# Reading a Nanobody Interface on a RelE/StbE-Family Toxin, Swap by Swap

The target is a bacterial type II toxin-antitoxin system mRNA interferase toxin of the RelE/StbE family.

Target sequence: MKTRVSIAKKAEKSLNKIPKHILIQFDLWVEIIETDGLKSMQKVKGYRDHALKGERKGQRSSSLSKSWRVIYQLNEVTNQLTVEVLEVNHHEYKK

Starting binder, a nanobody numbered sequentially from its first residue: QVQLQESGGGLVQAGGSLRLSCAGSGRTDSILLMAWFRQAPGKEREFVSSINFVDGNTVYRDSVKGRFTIARDNAANAVYLQMNSLKPEDTAVYYCAAFVEKEGRLYWGQGTQVTVSS

A model of the two together, with the target as the first chain:
């Protein structure tokens, strides 16, 4: 079963505006998921992958750097797992 | 536009060490990240380690952290992977990969065989 990554329109717009070194980390993050699977990405401690709570319940976060995060959700239809990237956000360290 | 050449693979006893090198040629000034992946026979390719050329950030899969070290060579756009305390499960073809600015995909080397005998 192949895990696919899809990118929501809002996240695509963010990716066009983020620093190059973060975009490259995002591309690596995607490659790991699509090549090795979601669980393999979650075994990379530096990504600090975790479930979100409250208004974001059902979503997950991975860190691309100390200050940038990928927000995503999982969709499973007909045994097909899709990682849907919802947002790529700056965490407030830019100040 | 970027070519990658791995070297340093070979046969080694369990507990031994190897150092893999990956040299880039072509338009290497646009490489922003280099990574190592590996593929054992009959298995899917898996991520091993990466180094971000812009901020120096390194990433390791859990099973190699503490045993493998990725570092950038003094010659820019080249990396090595120091592999210590090798185990038979580390046996694989190791691939170097580079992310180039604005191209959106990794460029891949042809691979180097690492065989760890017990």
């Amino acid at each position: 079963m192949k895990t696919r990554v899809s990118i929501a329109k809002k996240a695509e717009k963010s990716l066009n505006k983020i620093p190059k070194h973060i975009l490259i980390q995002f591309d690596l993050w995607v490659e790991i998921i699509e090549t090795d699977g979601l669980k393999s990405m979650q075994k990379v401690k530096g990504y600090r992958d975790h479930a979100l709570k409250g208004e974001r319940k059902g979503q997950r976060s991975s860190s691309l750097s100390k200050s940038w995060r990928v927000i995503y959700q999982l969709n499973e239809v007909t045994n097909q797992l899709t990682v849907e990237v919802l947002e790529v956000n700056h965490h407030e360290y830019k100040k | 536009q970027v070519q990658l050449q791995e070297s340093g693979g070979g046969l080694v006893q369990a507990g031994g060490s190897l150092r893999l090198s990956c040299a880039g040629s072509g338009r290497t000034d646009s490489i922003l990240l280099m990574a190592w992946f590996r593929q054992a026979p009959g298995k899917e390719r898996e991520f091993v380690s990466s180094i971000n050329f812009v901020d120096g950030n390194t990433v390791y899969r859990d099973s190699v952290k503490g045993r493998f070290t990725i570092a950038r060579d003094n010659a820019a756009n080249a990396v090595y992977l120091q592999m210590n305390s090798l185990k038979p499960e580390d046996t694989a073809v190791y691939y170097c990969a580079a992310f180039v600015e604005k191209e959106g995909r990794l460029y891949w080397g042809q691979g180097t065989q690492v065989t760890v005998s017990s």

Every structure and every binding effect described here is computed; none has been measured.

## 1. p.Asp55Leu

The baseline is the starting design. Its Asp55, in CDR2, packs against the target's His21. What does a swap to leucine, p.Asp55Leu, do?

The design underperforms the baseline by a wide margin in silico. Asp55 offers a small, negatively charged side chain beside His21, on a helix of the target. With leucine there, the model no longer settles on a trustworthy placement, so no new contacts can be read. A likely reason is that leucine gives up both charge and polarity next to a polar target residue. The baseline keeps Asp55.

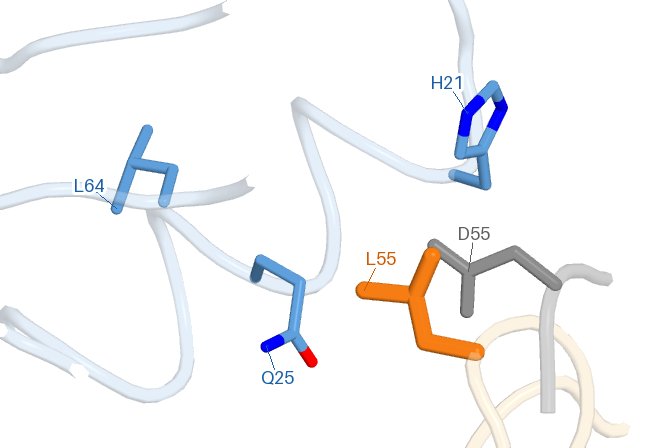
Close-up of p.Asp55Leu with target residues His21, Gln25 and Leu64; the old side chain is gray, the new one orange and the target's residues blue. The close-ups each come from a single predicted structure, whose polar contacts are dashed; the text follows the consensus of the predictions, so the two can differ.

## 2. p.Leu33Thr

Leu33 sits in CDR1 and packs against Ile24 and Leu28 of the target. How does the starting design fare with threonine there, p.Leu33Thr?

It is predicted to bind far worse. Before the swap, leucine lays a greasy side chain against two greasy target residues on the same helix. Afterwards the predicted complex is too uncertain to yield contacts. Threonine is shorter and carries a hydroxyl group, so it probably makes a poorer partner for Ile24 and Leu28. Leu33 stays.

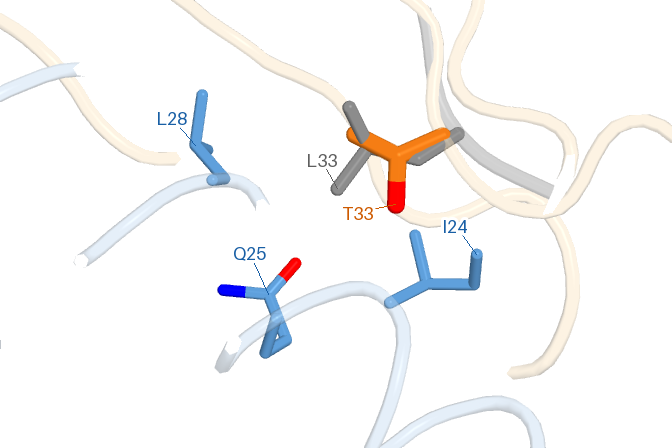
Close-up of p.Leu33Thr, laid onto the earlier design's pose, with target residues Ile24, Gln25 and Leu28.

## 3. p.Ser50Ile

Ser50, in CDR2, only grazes the target's Leu28. What follows from exchanging it for the larger, greasier isoleucine, p.Ser50Ile?

The modelled interface deteriorates severely. On paper, isoleucine might pack on Leu28 where serine hardly reaches it, yet the model finds no dependable arrangement of the two proteins. One plausible inference is that the extra bulk does not fit at this position. The lesson is that a weak contact is not automatically an invitation to add a bigger side chain. The baseline is still the starting design.

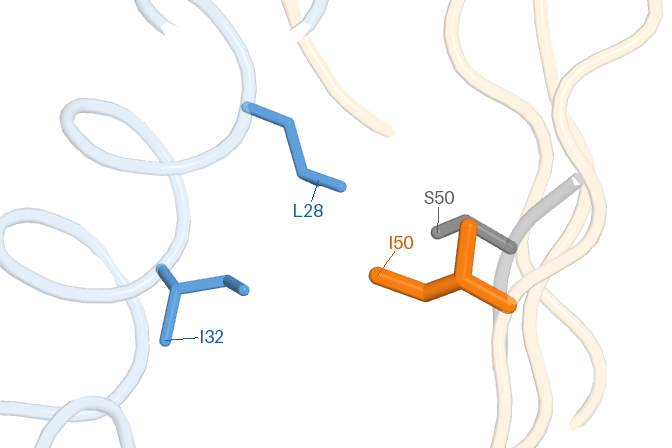
Close-up of p.Ser50Ile with target residues Leu28 and Ile32.

## 4. p.Leu33Ala

Back at CDR1, Leu33 meets Ile24 and Leu28 of the target. Can alanine, which is nonpolar but much smaller, take its place as p.Leu33Ala?

In silico, this design falls far short of the baseline. The leucine's packing on Ile24 and Leu28 cannot be traced in the variant, whose predicted pose is unreliable. Alanine keeps the nonpolar character but loses most of the side chain, which suggests that greasiness alone is not enough here and that size matters too. Leucine is retained.

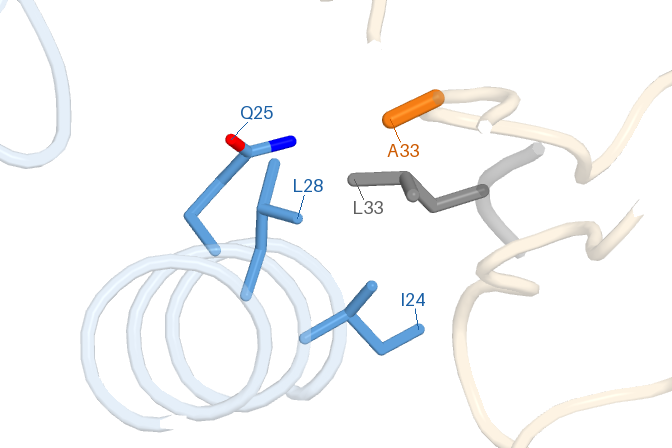
Close-up of p.Leu33Ala with target residues Ile24, Gln25 and Leu28.

## 5. p.Leu33Phe

The same CDR1 residue can also be made larger. If Leu33, packed on the target's Ile24 and Leu28, becomes the aromatic phenylalanine, p.Leu33Phe, what is the result?

It is predicted to bind much worse than the baseline. Phenylalanine is greasy and has plenty of surface to offer, but the model cannot place the complex with confidence, so there is no sign of it taking over leucine's contacts. The wider, flat ring may simply be too large for the space that leucine fills. The starting design remains the baseline.

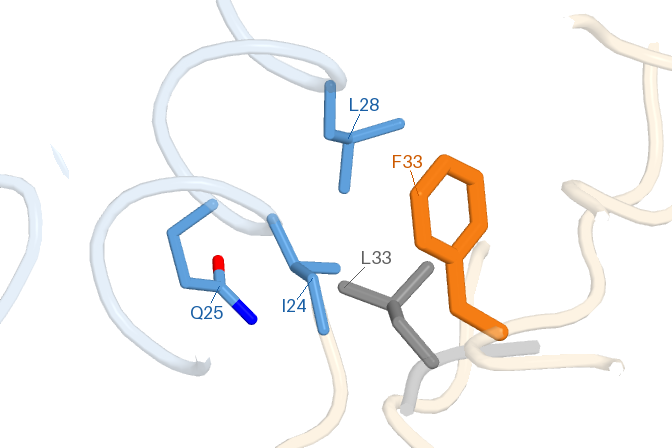
Close-up of p.Leu33Phe with target residues Ile24, Gln25 and Leu28.

## 6. p.Val54Ile

Val54, in CDR2, packs on the target's His21. What does one additional carbon bring when it becomes isoleucine, p.Val54Ile?

The design outperforms the baseline in silico. Valine touches His21 alone; isoleucine keeps that contact and also packs on the neighbouring Lys20. The longer side chain probably covers a little more of the target's surface, including the carbon-rich stem of the lysine, without changing the nonpolar character of the position. Ile54 is carried forward, and the starting design plus this swap is the new baseline.

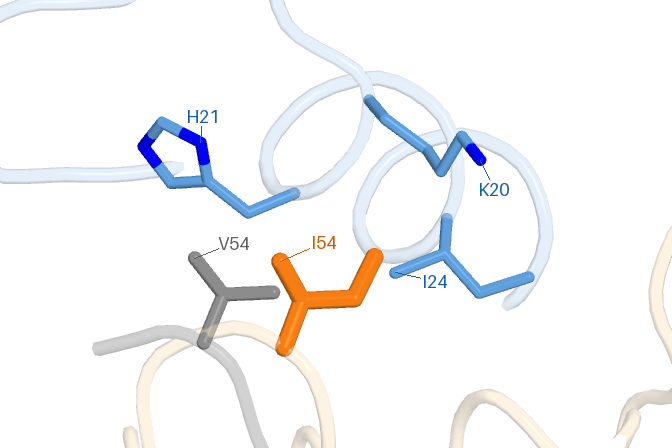
Close-up of p.Val54Ile with target residues Lys20, His21 and Ile24.

## 7. p.Asn52Leu

Asn52, in CDR2, hydrogen-bonds through its side chain to the backbone of the target's His21 and also to Gln25. What happens when leucine replaces it, p.Asn52Leu, in the baseline carrying Ile54?

The modelled interface deteriorates drastically. Leucine is similar in size to asparagine, but its side chain cannot hydrogen-bond, so neither of those two interactions can be kept. The prediction also loses its confident pose. The likeliest reading is that polar partners on the target are left unsatisfied. Asn52 stays in the baseline.

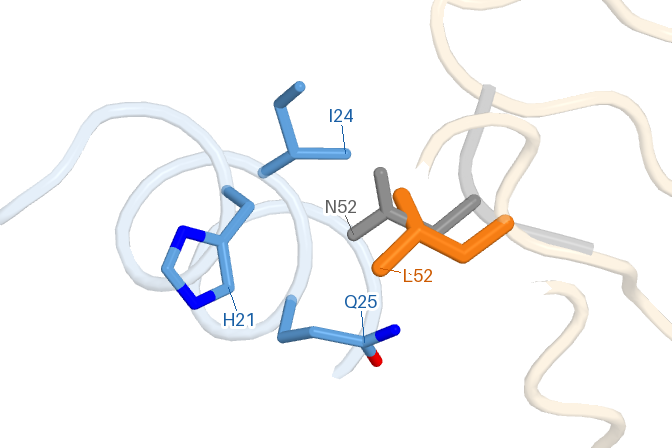
Close-up of p.Asn52Leu with target residues His21, Ile24 and Gln25.

## 8. p.Asp55Leu, with Ile54 in place

The baseline now has isoleucine at position 54, right beside Asp55, which still packs on the target's His21. Does p.Asp55Leu behave differently in this setting?

No: it again underperforms by a wide margin in silico. The greasier neighbour does not make leucine acceptable, and the model once more gives no reliable view of the contacts. As before, the loss of a charged, polar side chain beside His21 is a reasonable explanation. The same answer in two backgrounds strengthens the computed case for keeping Asp55.

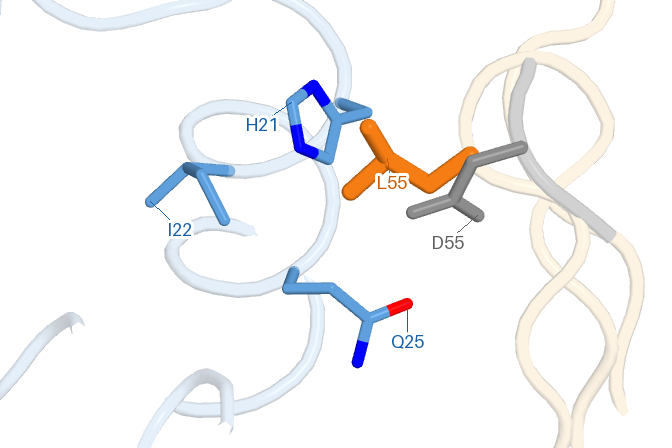
Close-up of p.Asp55Leu, laid onto the earlier design's pose, with target residues His21, Ile22 and Gln25.

## 9. p.Asn52Gly, p.Ile54Val, p.Asp55Gln and p.Phe99Ile

Four swaps now come together. Three are in CDR2: p.Asn52Gly removes the side chain that hydrogen-bonds to Gln25 and the backbone of His21, p.Ile54Val trims the residue on Lys20 and His21, and p.Asp55Gln removes the charge beside His21. The fourth, p.Phe99Ile, replaces the CDR3 aromatic packed on the target's Ile24, Asp27 and Leu28. How does the combination rank?

It is predicted to bind far worse than the baseline. No contact can be read with confidence at any of the four positions. Glycine cannot replace asparagine's side-chain hydrogen bonds, which may contribute, but the four changes are not separated, so none can be singled out. The baseline is unchanged.

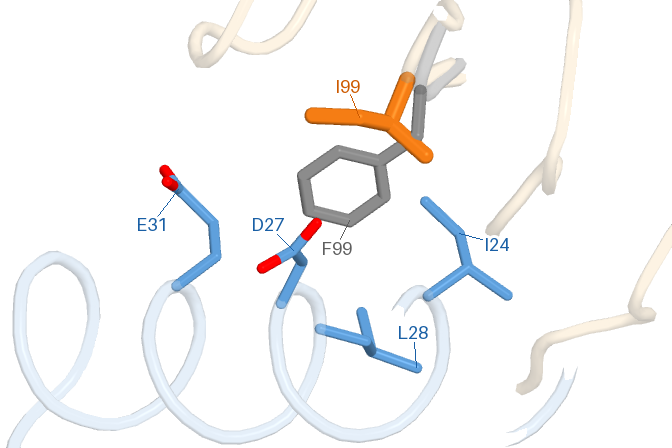
Close-up of p.Phe99Ile, laid onto the earlier design's pose, with target residues Ile24, Asp27, Leu28 and Glu31.

## 10. p.Leu106Gly

Leu106, in CDR3, packs on the target's Glu31. What if its side chain is removed altogether, p.Leu106Gly?

The modelled interface improves. Glycine scarcely meets Glu31, so a contact is given up locally. Elsewhere, the model gains packing by the binder's Phe37 on Leu28, Arg45 on Thr35 and Glu101 on Lys20. Leucine beside a charged glutamate is a poor chemical match, so losing it may cost little. Gly106 joins Ile54 in the baseline.

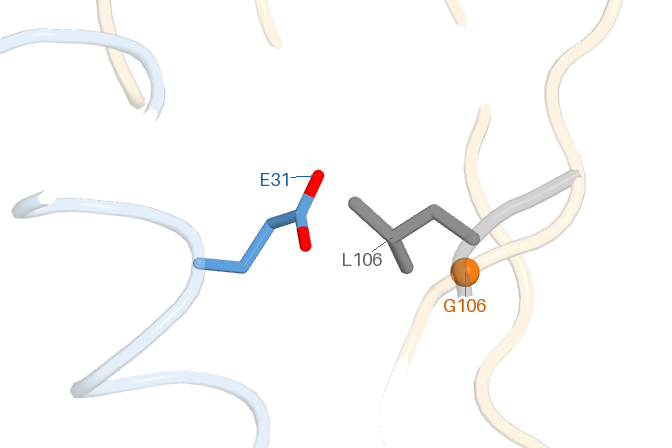
Close-up of p.Leu106Gly with target residue Glu31.

## 11. p.Leu32Phe, p.Val59Glu, p.Phe99Ser and p.Arg105His

Another group of four spans three loops. In CDR1, p.Leu32Phe enlarges a residue packed on Lys20 and Ile24. In CDR2, p.Val59Glu puts a charge where valine lightly touches Gln25 and Val44. In CDR3, p.Phe99Ser replaces the aromatic on Ile24, Asp27, Leu28 and Glu31, and p.Arg105His alters a salt bridge with Glu34. What do they do jointly?

Together they underperform the baseline by a wide margin in silico, and the model offers no dependable pose. Serine is small and polar, a weak substitute for phenylalanine against Ile24 and Leu28, which may be part of the problem. The individual shares remain unknown. All four original residues stay.

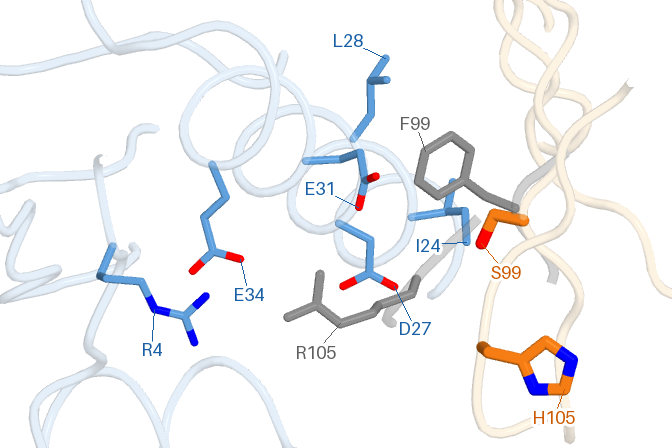
Close-up of p.Phe99Ser and p.Arg105His, laid onto the earlier design's pose, with target residues Arg4, Ile24, Asp27, Leu28, Glu31 and Glu34.

## 12. p.Asn57Arg

Asn57, in CDR2, makes only slight contact with the target's Gln25. How does the baseline respond to a long, positively charged side chain there, p.Asn57Arg?

It is predicted to bind worse, though not drastically so. Arginine does find partners: its side chain hydrogen-bonds to the backbone of Gly46 and Leu64, which asparagine does not do. The contacts therefore do not explain the poorer result. New hydrogen bonds in a model are no guarantee of a better prediction overall. Asn57 stays for now.

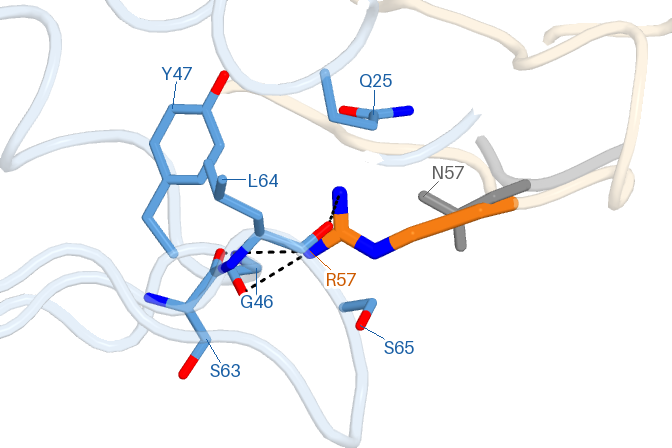
Close-up of p.Asn57Arg with target residues Gln25, Gly46, Tyr47, Ser63, Leu64 and Ser65.

## 13. p.Leu32Gly, p.Ser50Thr, p.Asp55Gly and p.Gly104Ala

This design strips two side chains and enlarges two. p.Leu32Gly (CDR1) removes packing on the target's Lys20 and Ile24, and p.Asp55Gly (CDR2) removes packing on His21. p.Ser50Thr (CDR2) adds bulk near Leu28, and p.Gly104Ala (CDR3) adds a methyl group near Asp27. Where does it land?

The modelled interface deteriorates severely, with no trustworthy pose to inspect. Glycine cannot supply the side-chain contacts of Leu32 or Asp55, which may account for some of the loss. Because the four swaps arrive together, the result says nothing certain about the milder changes at 50 and 104. The baseline holds.

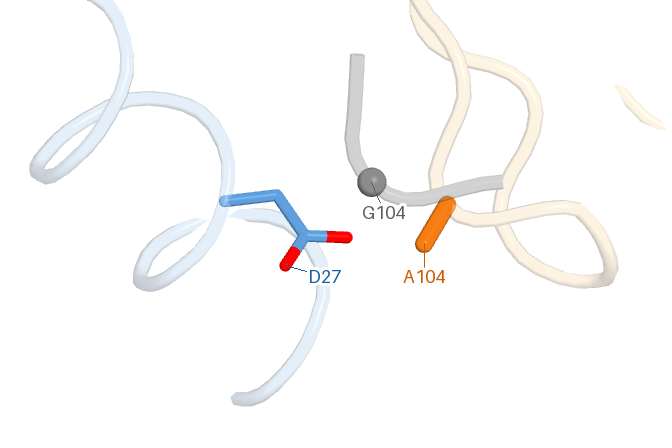
Close-up of p.Gly104Ala, laid onto the earlier design's pose, with target residue Asp27.

## 14. p.Glu103Arg

Glu103, in CDR3, has no lasting contact with the target. What does reversing its charge, p.Glu103Arg, achieve?

The prediction is essentially level with the baseline. Arginine forms a salt bridge with the target's Glu12 and packs on Leu23, so it engages a surface that glutamate leaves alone. A positive charge plausibly suits an acidic neighbour better than a negative one does, but these contacts bring no clear overall gain. The swap is not carried forward, and Glu103 remains.

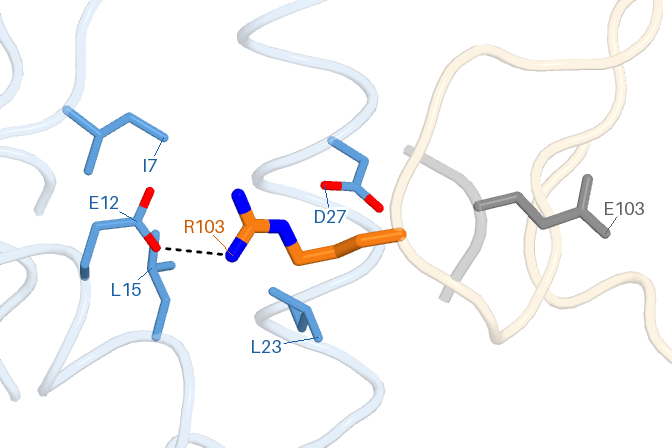
Close-up of p.Glu103Arg with target residues Ile7, Glu12, Leu15, Leu23 and Asp27.

## 15. p.Leu32Ile, p.Ile54Val, p.Phe99Val and p.Gly104Ser

Here most of the changes look conservative. p.Leu32Ile alters the shape of the CDR1 residue on the target's Lys20 and Ile24, and p.Ile54Val shortens the CDR2 residue on Lys20 and His21. In CDR3, p.Phe99Val shrinks the aromatic on Ile24, Asp27, Leu28 and Glu31, while p.Gly104Ser adds a small polar group near Asp27. Does the nonpolar character carry the design through?

It does not: the design is predicted to bind far worse, and its pose is too doubtful to show contacts. Valine covers much less surface than phenylalanine, a possible contributor, though the joint test cannot assign blame. The baseline still carries Ile54 and Gly106.

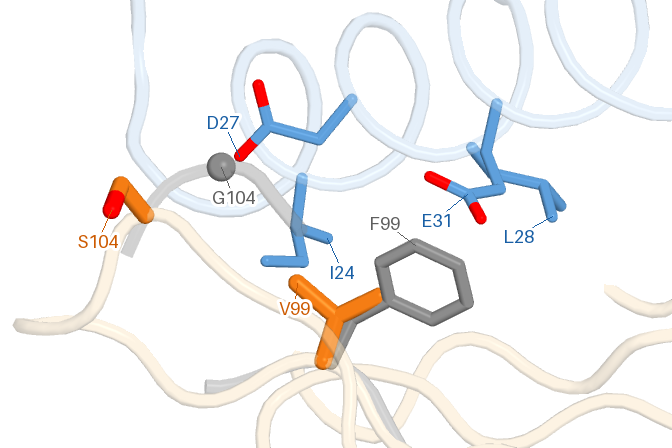
Close-up of p.Phe99Val and p.Gly104Ser, laid onto the earlier design's pose, with target residues Ile24, Asp27, Leu28 and Glu31.

## 16. p.Asn57Arg, p.Val100Thr, p.Glu103Arg and p.Gly106Ala

Two familiar arginines return alongside two new swaps. p.Asn57Arg is in CDR2; p.Val100Thr, p.Glu103Arg and p.Gly106Ala are in CDR3. Val100 and Gly106 only graze the target, at Ile24 and Glu31. How do the four perform as a set?

The set outperforms the baseline in silico. Arg57 again hydrogen-bonds through its side chain to the backbone of Gly46 and Leu64. Arg103 now packs on Leu23 and Asp27 and forms a salt bridge with Asp27, a sensible pairing of opposite charges. Thr100 still just brushes Ile24, Ala106 has no stable contact, and Glu101 loses both its packing and its salt bridge with Lys20. Neither arginine helps when tried alone, so the gain belongs to the combination. All four swaps join Ile54 in the new baseline.

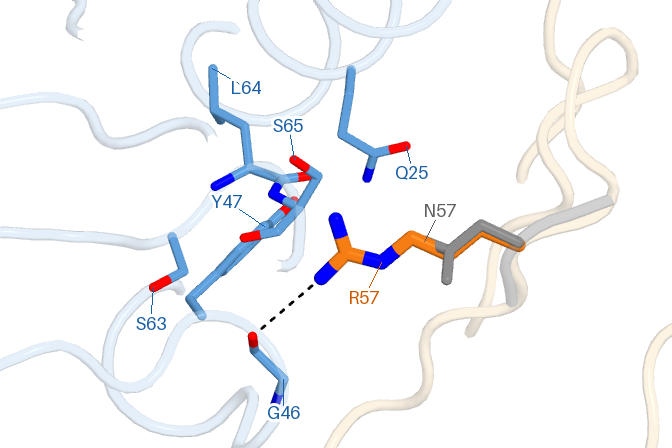
Close-up of p.Asn57Arg with target residues Gln25, Gly46, Tyr47, Ser63, Leu64 and Ser65.

## 17. p.Phe99Val

Phe99, in CDR3, packs on the target's Ile24, Asp27, Leu28 and Glu31. What does valine do when it is the only swap, p.Phe99Val?

The design underperforms the baseline by a wide margin in silico. This time the contacts can be read: valine reaches only Ile24. The model gains salt bridges from Glu101 to Lys20 and from Arg105 to Glu31, plus packing of Ala106 on Glu31, while Leu33 loses its contact with Gln25. The new charged contacts evidently do not compensate in the prediction, probably because valine is too small to cover what the aromatic ring covers. Phe99 stays.

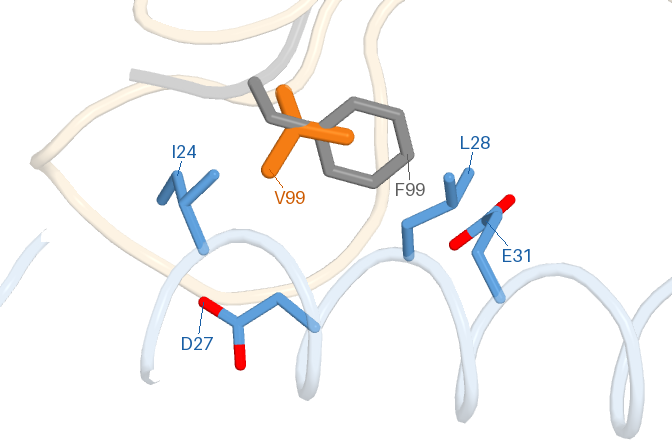
Close-up of p.Phe99Val with target residues Ile24, Asp27, Leu28 and Glu31.

## 18. p.Leu33Phe, in the updated baseline

With the rest of the interface altered, Leu33 in CDR1 packs on Gln25 as well as Ile24 and Leu28 of the target. Is there now room for phenylalanine, p.Leu33Phe?

The prediction says no: the modelled interface deteriorates badly, and the pose is again unreliable. The new surroundings do not rescue the larger aromatic side chain, which fits the earlier inference that it is too big for this position. Leucine is kept, and the baseline stands.

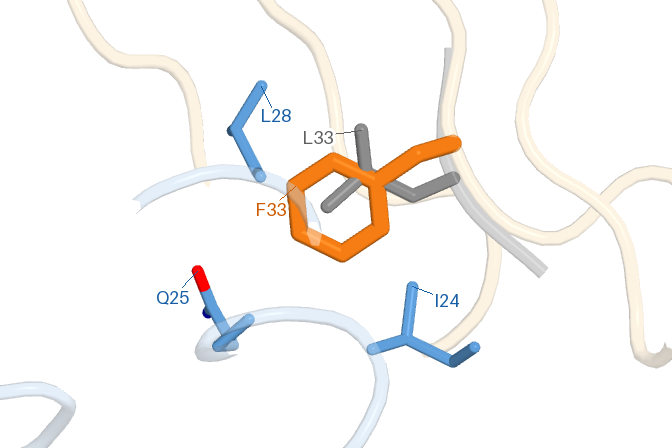
Close-up of p.Leu33Phe with target residues Ile24, Gln25 and Leu28.

## The best design overall

The best design is the one reached with the four-swap set of design 16. Relative to the starting binder it carries p.Val54Ile, p.Asn57Arg, p.Val100Thr, p.Glu103Arg and p.Leu106Ala, the last reached by way of glycine. It is predicted to bind far better than the start, with moderate confidence in its modelled interface.

Final binder sequence: QVQLQESGGGLVQAGGSLRLSCAGSGRTDSILLMAWFRQAPGKEREFVSSINFIDGRTVYRDSVKGRFTIARDNAANAVYLQMNSLKPEDTAVYYCAAFTEKRGRAYWGQGTQVTVSS

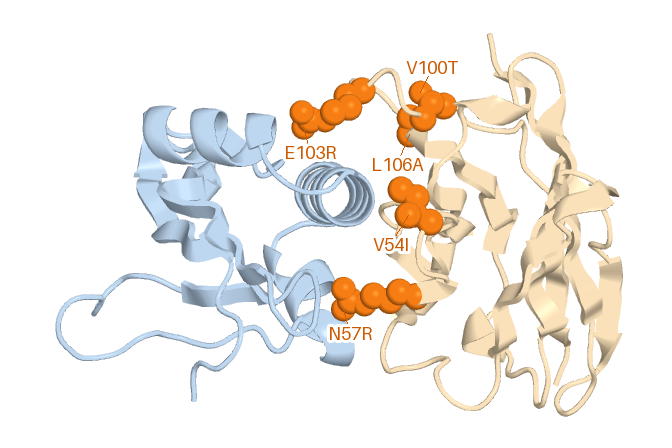
The whole final complex, with the target in pale blue, the binder in pale orange and the side chains that differ from the start as orange spheres.

## What this target wants from a binder

The predictions favor a greasy core laid against the target helix that carries Ile24 and Leu28. Leu33 is its most closely examined point: threonine, alanine and phenylalanine all fare far worse, so a mid-sized, nonpolar leucine is favored. Phe99 should stay large and aromatic; valine alone is far worse, and the joint designs with isoleucine, serine or valine also fail. Leu32 packs on Lys20 and Ile24, but it is changed only in groups, so its own importance is less certain. Phe37 and Phe47 add framework packing and are untested.

Around that core, polar groups need to match. Position 52 favors asparagine, whose side chain hydrogen-bonds to Gln25 and the backbone of His21. Position 55 favors aspartate over leucine. Position 54 favors isoleucine over valine, reaching both Lys20 and His21. Asp62, also untested, sits suitably among Lys43 and Lys45.

At the rim, arginine at 103 can pair with acidic Asp27, and arginine at 57 can reach the backbone of Gly46 and Leu64. Their benefit appears only in company, so they are best treated as a set with Thr100 and Ala106. Position 106 does not need leucine.

What to avoid, on these predictions, is isoleucine at position 50, greasy replacements for Asn52 or Asp55, and any resizing of Leu33 or trimming of Phe99. It is also unwise to judge a swap by its new contacts alone, since Arg57 gains hydrogen bonds and still ranks worse by itself.